How does a small protein hold on to a surface where oily side chains sit among charged ones? Covering the nonpolar groups is favorable, but each charge or backbone amide stripped of water needs a new partner. That was the problem posed by a site spanning strands, loops and a helix on a KOW domain-containing protein from Tepidibacillus.

The target sequence was: MIKEQPLLNIGEIVEILTGREKGKYGVIIGKENDRYIFIADGDKRKFDQPKRKNIRHIRATGYISKEIVDSLDKNGKVTNAKLRYVLQDYLSNRLPLDEEKGE

The starting design, a 73-residue minibinder, was: QISVFRKFPLEDREELKRLANPKNASSAERKREREEVRRIARRNGYEVIFAPEFDKKGKIIGSLVSGARPLNQ

In silico complex, binder last:
Amino acid sequence: MIKEQPLLNIGEIVEILTGREKGKYGVIIGKENDRYIFIADGDKRKFDQPKRKNIRHIRATGYISKEIVDSLDKNGKVTNAKLRYVLQDYLSNRLPLDEEKGE
Amino acid sequence: QISVFRKFPLEDREELKRLANPKNASSAERKREREEVRRIARRNGYEVIFAPEFDKKGKIIGSLVSGARPLNQ
């Protein structure tokens, strides 16, 4: 069985589709197996207390953070500050039609 | 199993099998094994990258090869 499926990648930002955190985003920081992964955001879900999720309950954004990939590869971990930074940077760029609420 | 490893000479593939960890390998043993896997992959023209493997309780129990790319340089 080839497991090089490109649908979900380490360091990828994903949207949570179910549960209390529906609609929130996190970063895949590791895997248990082909069905379950671990997500952290550096805030409520810190690197040392990540959330276990079935892959069917998340949506891949296609955005893979090289900084997260490199940290996990070189250090086996990533700082919570880096997780927060990567997510904030991503979310800021996800709204290119920023609101012109001042009208 | 990483599909790119199937291309390696038999001797290298056998060495990669011997490097497979039990779940409870120490952190130092996991680091040494990652370095050995990188060395084997590089001599076959590939760079591999790693990520943590977790158990269902969220404890890191090992490393997975999370990617491989040709060195092409």

All the structures and effects described here came from a structural model, and remain plausible but untested predictions. Each mutant was made from, and compared with, the best design so far, which I will call the parent sequence.

The first mutant was F50N+K56W+S66F. In the binder's first strand, the backbone of Phe50 hydrogen-bonded to target Asp73. Loop residue Lys56 lay against target Arg52, and Ser66, in the second strand, against target Ile10. Predicted affinity for the target worsened sharply. The model found no reliable placement for the binder, and the blame could not be divided among the changes.

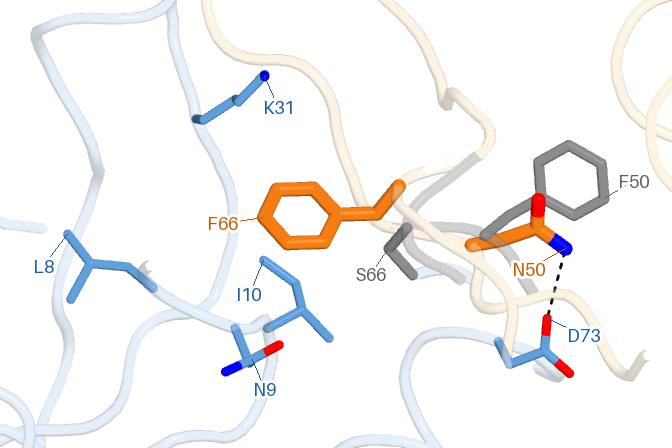
S66F and F50N are shown near target Ile10, Lys31 and Asp73, with old side chains gray, new ones orange and target residues blue. In every panel, a dashed line is a polar contact in that particular model; the text follows the consensus of the predictions, so the two can differ.

F50I+P52V+I60H altered Phe50 again, along with Pro52, which rested on target Leu72 and shared a backbone hydrogen bond with target Lys31, and loop residue Ile60, which met target Phe47. This variant was predicted to bind far worse. No dependable complex emerged. Losing proline's rigid ring may have loosened the first strand, though that change was not isolated.

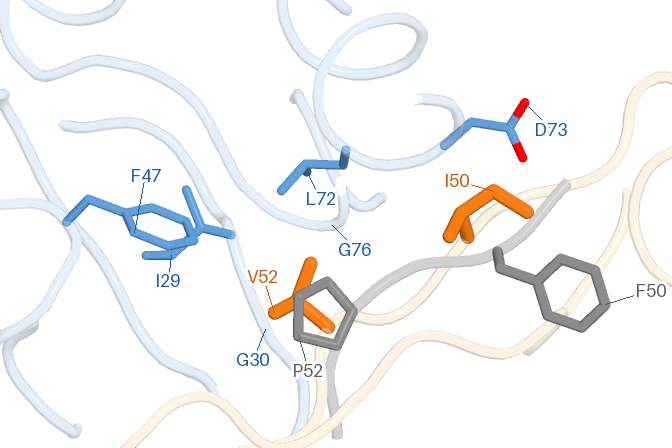
P52V and F50I appear with target Ile29, Phe47, Leu72 and Asp73.

F50A+D55G trimmed Phe50, beside target Asp73, to a methyl group and removed the side chain of loop residue Asp55, which grazed target Glu32 and Phe38. In modelled binding, the result was a large loss relative to the parent sequence. The binder's position became uncertain, perhaps through lost packing or a floppier loop.

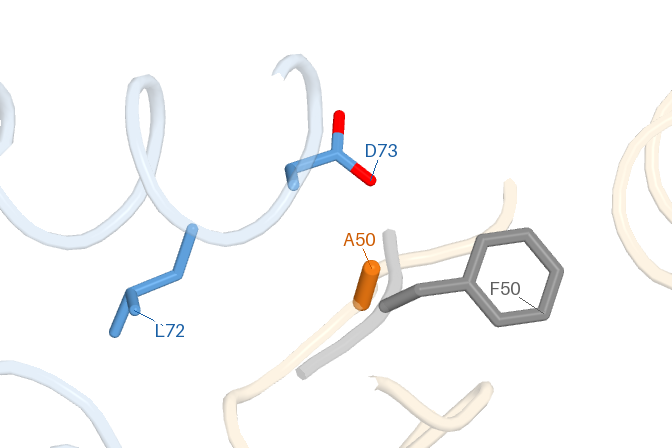
F50A is overlaid on the parent complex beside target Leu72 and Asp73.

F50M alone put a flexible thioether on the residue whose backbone bonded to target Asp73. Computed affinity fell steeply, and no convincing pose remained. Methionine can offer the same backbone bond, so I infer that, in this parent sequence, the ring helped hold the strand in position.

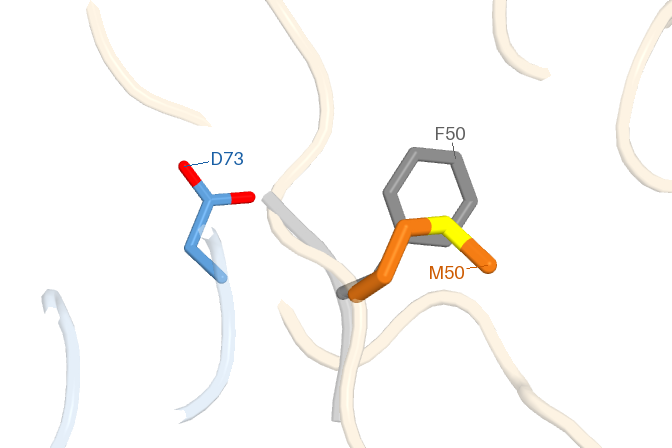
F50M is shown next to target Asp73.

F54N replaced a first-strand ring that nestled among target Ile29, Gly30, Phe38 and Pro50, while its backbone paired with that of target Lys31. The mutant was expected to bind much more weakly. It had no settled pose, probably because a small polar amide could not cover this nonpolar patch.

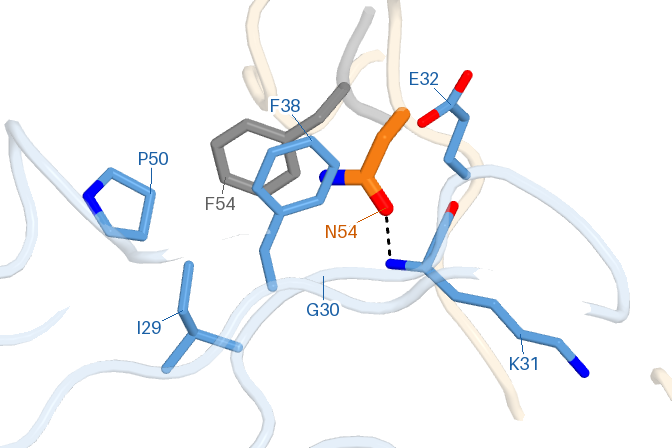
F54N is surrounded by target Ile29, Gly30, Lys31, Phe38 and Pro50.

S3A+R6H+P52D reached into the binder's first helix, where Ser3 brushed target Ile2 and Arg6 had no lasting partner, and also replaced the proline on target Leu72. Predicted binding showed a heavy loss against the parent sequence. The model could not place the binder reliably. A carboxylate beside leucine was a plausible cause, although the helix changes may have contributed.

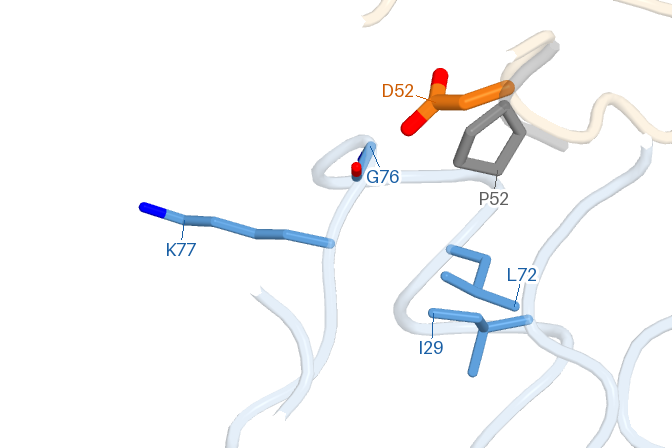
P52D is superimposed on the parent complex near target Ile29, Leu72, Gly76 and Lys77.

R6L+F50I changed Arg6, which made no regular contact with the target, and Phe50, the partner of target Asp73. Modelled affinity dropped a long way, leaving no trustworthy contacts to inspect. Isoleucine generally suits strands, so strand preference alone seemed insufficient at position 50.

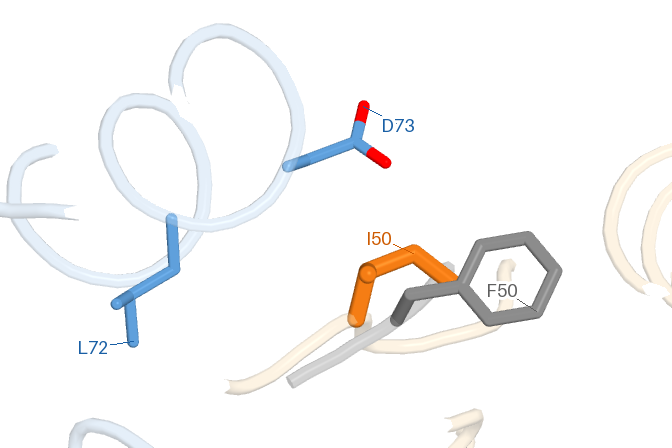
F50I is drawn with target Leu72 and Asp73.

R6M by itself removed the positive charge from that unengaged first-helix position. This variant was predicted to bind about as well as the parent sequence. Methionine likewise found no steady partner on the target, which probably explained the indifference, and the change was not kept.

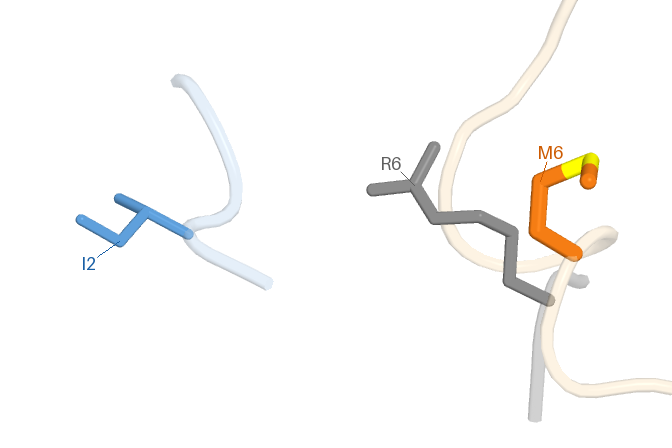
R6M is shown with target Ile2.

In S3H+A51I+P52D, Ser3 had lightly touched target Ile2, first-strand Ala51 had rested on target Ile10, and Pro52 had met target Lys31 and Leu72. The computed result was a large loss of binding. No clear pose survived. Extra bulk and a new charge at adjacent strand positions could each have disturbed the fit.

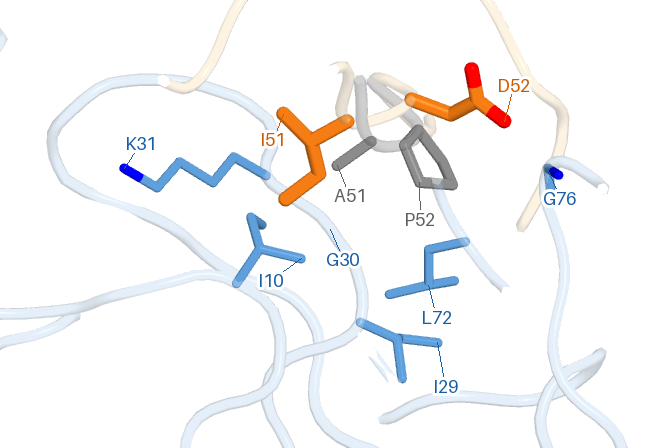
P52D and A51I are overlaid on the parent complex near target Ile10, Lys31 and Leu72.

I49V shortened by one carbon a first-strand side chain that leaned on target Asp73. Predicted affinity was maintained. Valine leaned on the same residue, suggesting that the extra carbon added little, and the parent sequence stayed as it was.

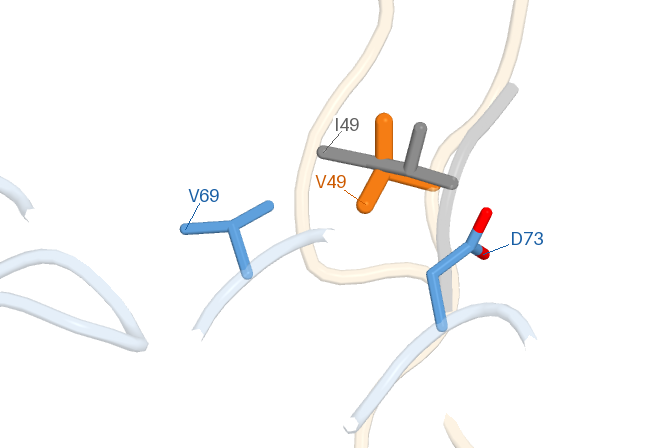
I49V appears beside target Val69 and Asp73.

A51L enlarged the methyl group that sat against target Ile10. The mutant was modelled as binding far worse, with no well-defined position on the target. Leucine against isoleucine is ordinarily good chemistry, so the likely trouble was lack of room.

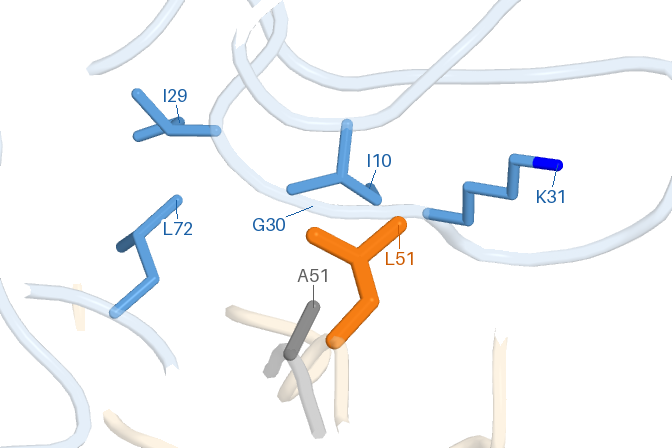
A51L is laid over the parent complex among target Ile10, Ile29, Lys31 and Leu72.

A51I offered target Ile10 a different shape in place of alanine, one branched closer to the backbone. Predicted binding again suffered a large loss relative to the parent sequence. The pose was unresolved here too, and together the two single changes suggested a tight limit on size.

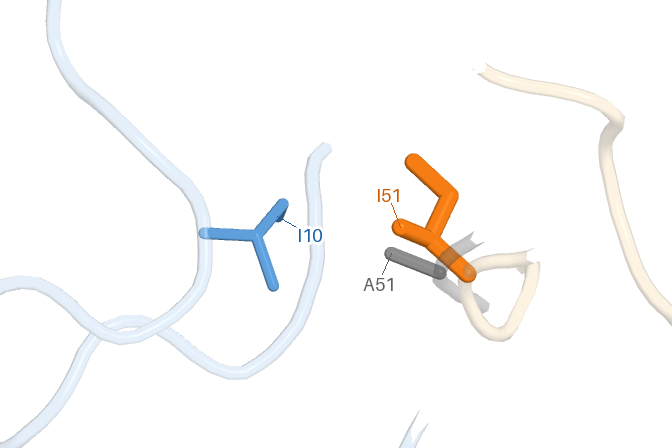
A51I is drawn with target Ile10.

I49P+K56Y replaced the strand residue lying on target Asp73 and the loop residue lying on target Arg52. Computed affinity held roughly level, and neither change was kept. The binder shifted, with Pro49 meeting target Val69 and Asp73, and Tyr56 skimming target Glu32, Phe38 and Arg52. Binder Arg38 lost its hydrogen bond to the backbone of target Asp73, so gains and losses may have cancelled.

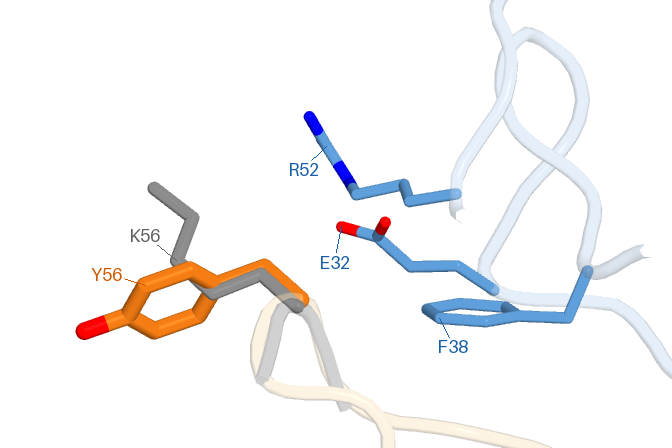
K56Y is shown among target Glu32, Phe38 and Arg52.

S27E placed an acid in the binder's third helix, where serine had no consistent target contact. This variant was predicted to bind better, and it became the parent sequence. Glu27 only grazed target Asn75 and Gly76, and binder Arg38 lost its bond to the target Asp73 backbone, so the contacts did not explain the gain. Attraction to the nearby target Lys74 and Lys77 was one possibility.

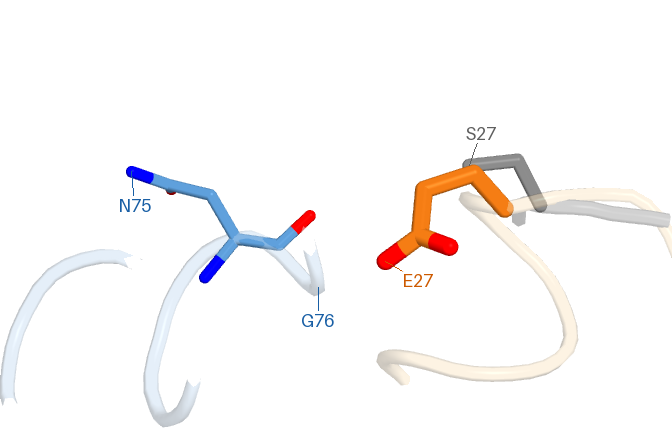
S27E is shown with the two binders superimposed, near target Asn75 and Gly76.

K31Y+F54T+S66P changed the binder's own Lys31, a third-helix residue just touching target Lys74, together with Phe54 on the nonpolar patch and Ser66 on target Ile10. Modelled binding came out far below that of the parent sequence, without a credible pose. Removing the ring probably hurt, as with F54N, and proline may also have distorted the second strand.

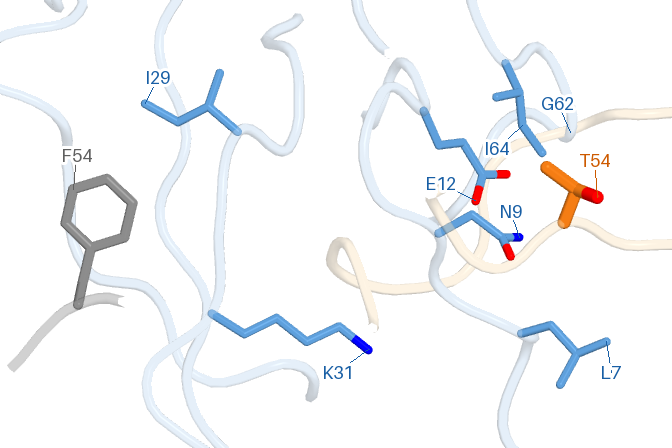
F54T is overlaid on the parent complex, with target residues including Leu7, Asn9, Ile29 and Lys31.

K31R+F50I+L64I involved two glancing contacts, binder Lys31 with target Lys74 and second-strand Leu64 with target Lys31, plus the backbone bonding of Phe50 to target Asp73. Predicted affinity worsened greatly, and the binder's placement was again doubtful. The other changes were conservative, making F50I my main suspect, but it had not been tested alone.

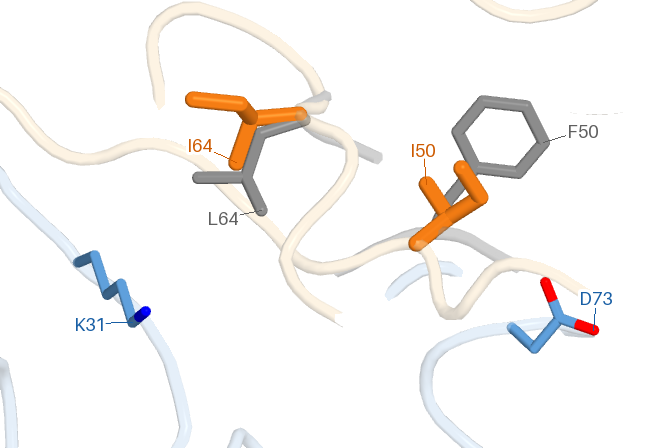
F50I and L64I appear with target Lys31 and Asp73.

F50M then returned, now in the presence of Glu27, at the position hydrogen-bonded to target Asp73. The mutant was expected to bind worse than the parent sequence. Met50 kept a backbone-to-backbone bond with target Asp73 and lay against that residue, Lys74 and Asn75, but the binder moved. Its Arg38 gained a bond to the backbone of target Lys74, Pro52 reached target Phe47, and Ile60 paired backbones with target Asp48. Apparently these did not repay the loss of the Arg38 salt bridge to target Asp73, the Ala51 contact with target Ile10 and the Pro52 bond to target Lys31.

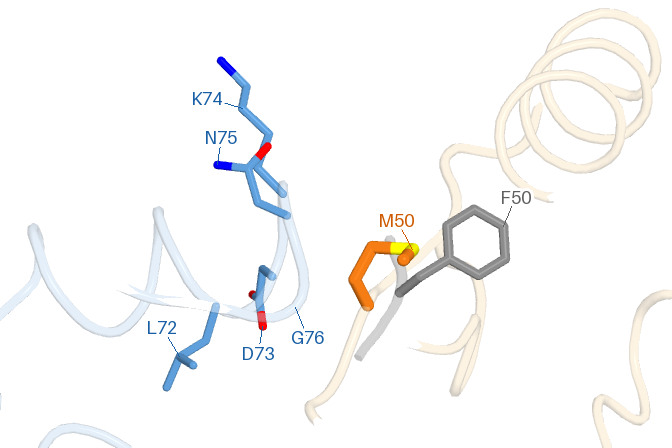
F50M is shown with the two binders superimposed, along target Leu72 through Gly76.

I49V+G67S combined the shorter side chain against target Asp73 with a change at second-strand Gly67, which had no stable target contact. In predicted binding, the result was a gain over the parent sequence, and both changes were carried forward. Val49 still met target Asp73 and Ser67 found no partner, so the contacts gave no explanation. Since I49V had been neutral in an earlier background, serine may have helped by steadying the strand.

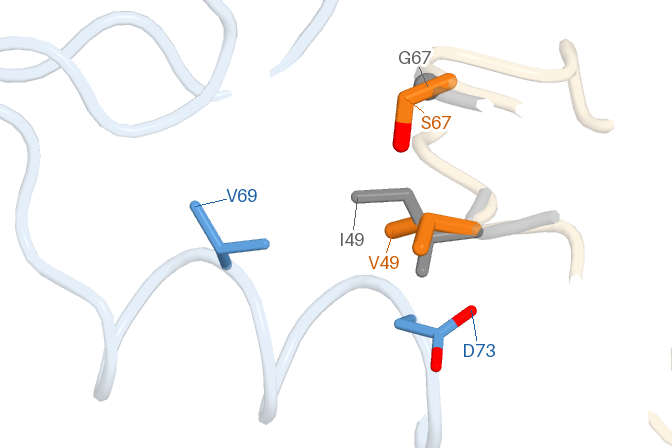
I49V and G67S are drawn with target Val69 and Asp73.

I2P+F50M+S63D changed two binder residues without steady target contacts, loop Ile2 and second-strand Ser63, along with Phe50, whose backbone bonded to target Asp73. Computed affinity improved, and this mutant became the parent sequence. The Met50 backbone bonded to both the backbone and side chain of target Asp73, Asp63 brushed target Gly76, and Pro2 remained unengaged. In the third helix, Glu27 gained a salt bridge to target Lys77, while Arg30 and Arg38 bonded to the backbones of target Gly76 and Asp73, respectively. A better-seated helix may explain the gain, but no single change could claim it, and F50M alone had twice been unfavorable.

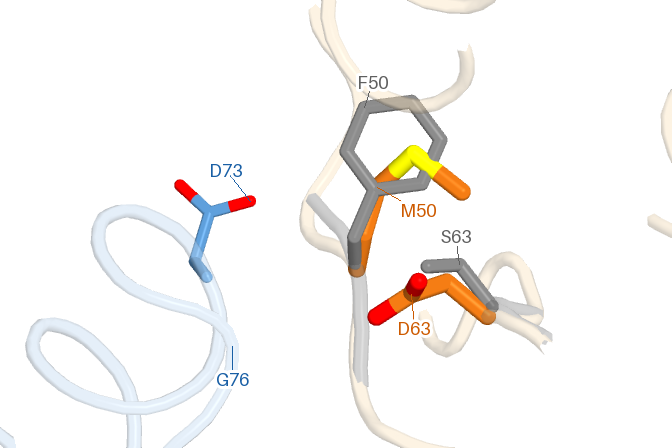
F50M and S63D appear beside target Asp73 and Gly76.

That mutant was the best design overall. It carried I2P+S27E+I49V+F50M+S63D+G67S and was predicted to bind far better than the starting design, through a confidently modelled interface.

Its sequence was: QPSVFRKFPLEDREELKRLANPKNASEAERKREREEVRRIARRNGYEVVMAPEFDKKGKIIGDLVSSARPLNQ

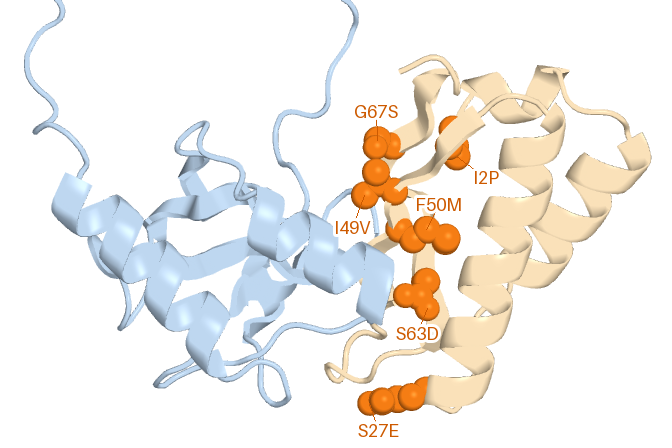
The whole final complex is shown with the target pale blue, the binder pale orange and the side chains that differ from the start as orange spheres.

So what did this target want from a binder? The predictions favored a first strand that hydrogen-bonded through its backbone, at position 50 to target Asp73 and at positions 52 and 54 to target Lys31. They favored an aromatic ring at 54 over target Ile29, Gly30, Phe38 and Pro50, a small alanine at 51 against target Ile10, and a modest nonpolar residue at 49. Proline at 52 appeared to suit target Leu72, although it was replaced only alongside other changes. The same caution applied to binder Lys56, Ile60 and Ser66, which rested on target Arg52, Phe47 and Ile10, respectively.

For the polar part of the site, the favored design supplied charged side chains from its third helix. Glu27 paired with target Lys77 and Arg38 with target Asp73, while Arg30, Arg34 and Arg38 bonded to the target backbone at Asp73, Lys74 and Gly76. The predictions argued against bulk at 51, a small polar residue at 54 and, less directly, an acid at 52. At position 50 they favored phenylalanine as the safer choice, with methionine succeeding only in the company of other changes.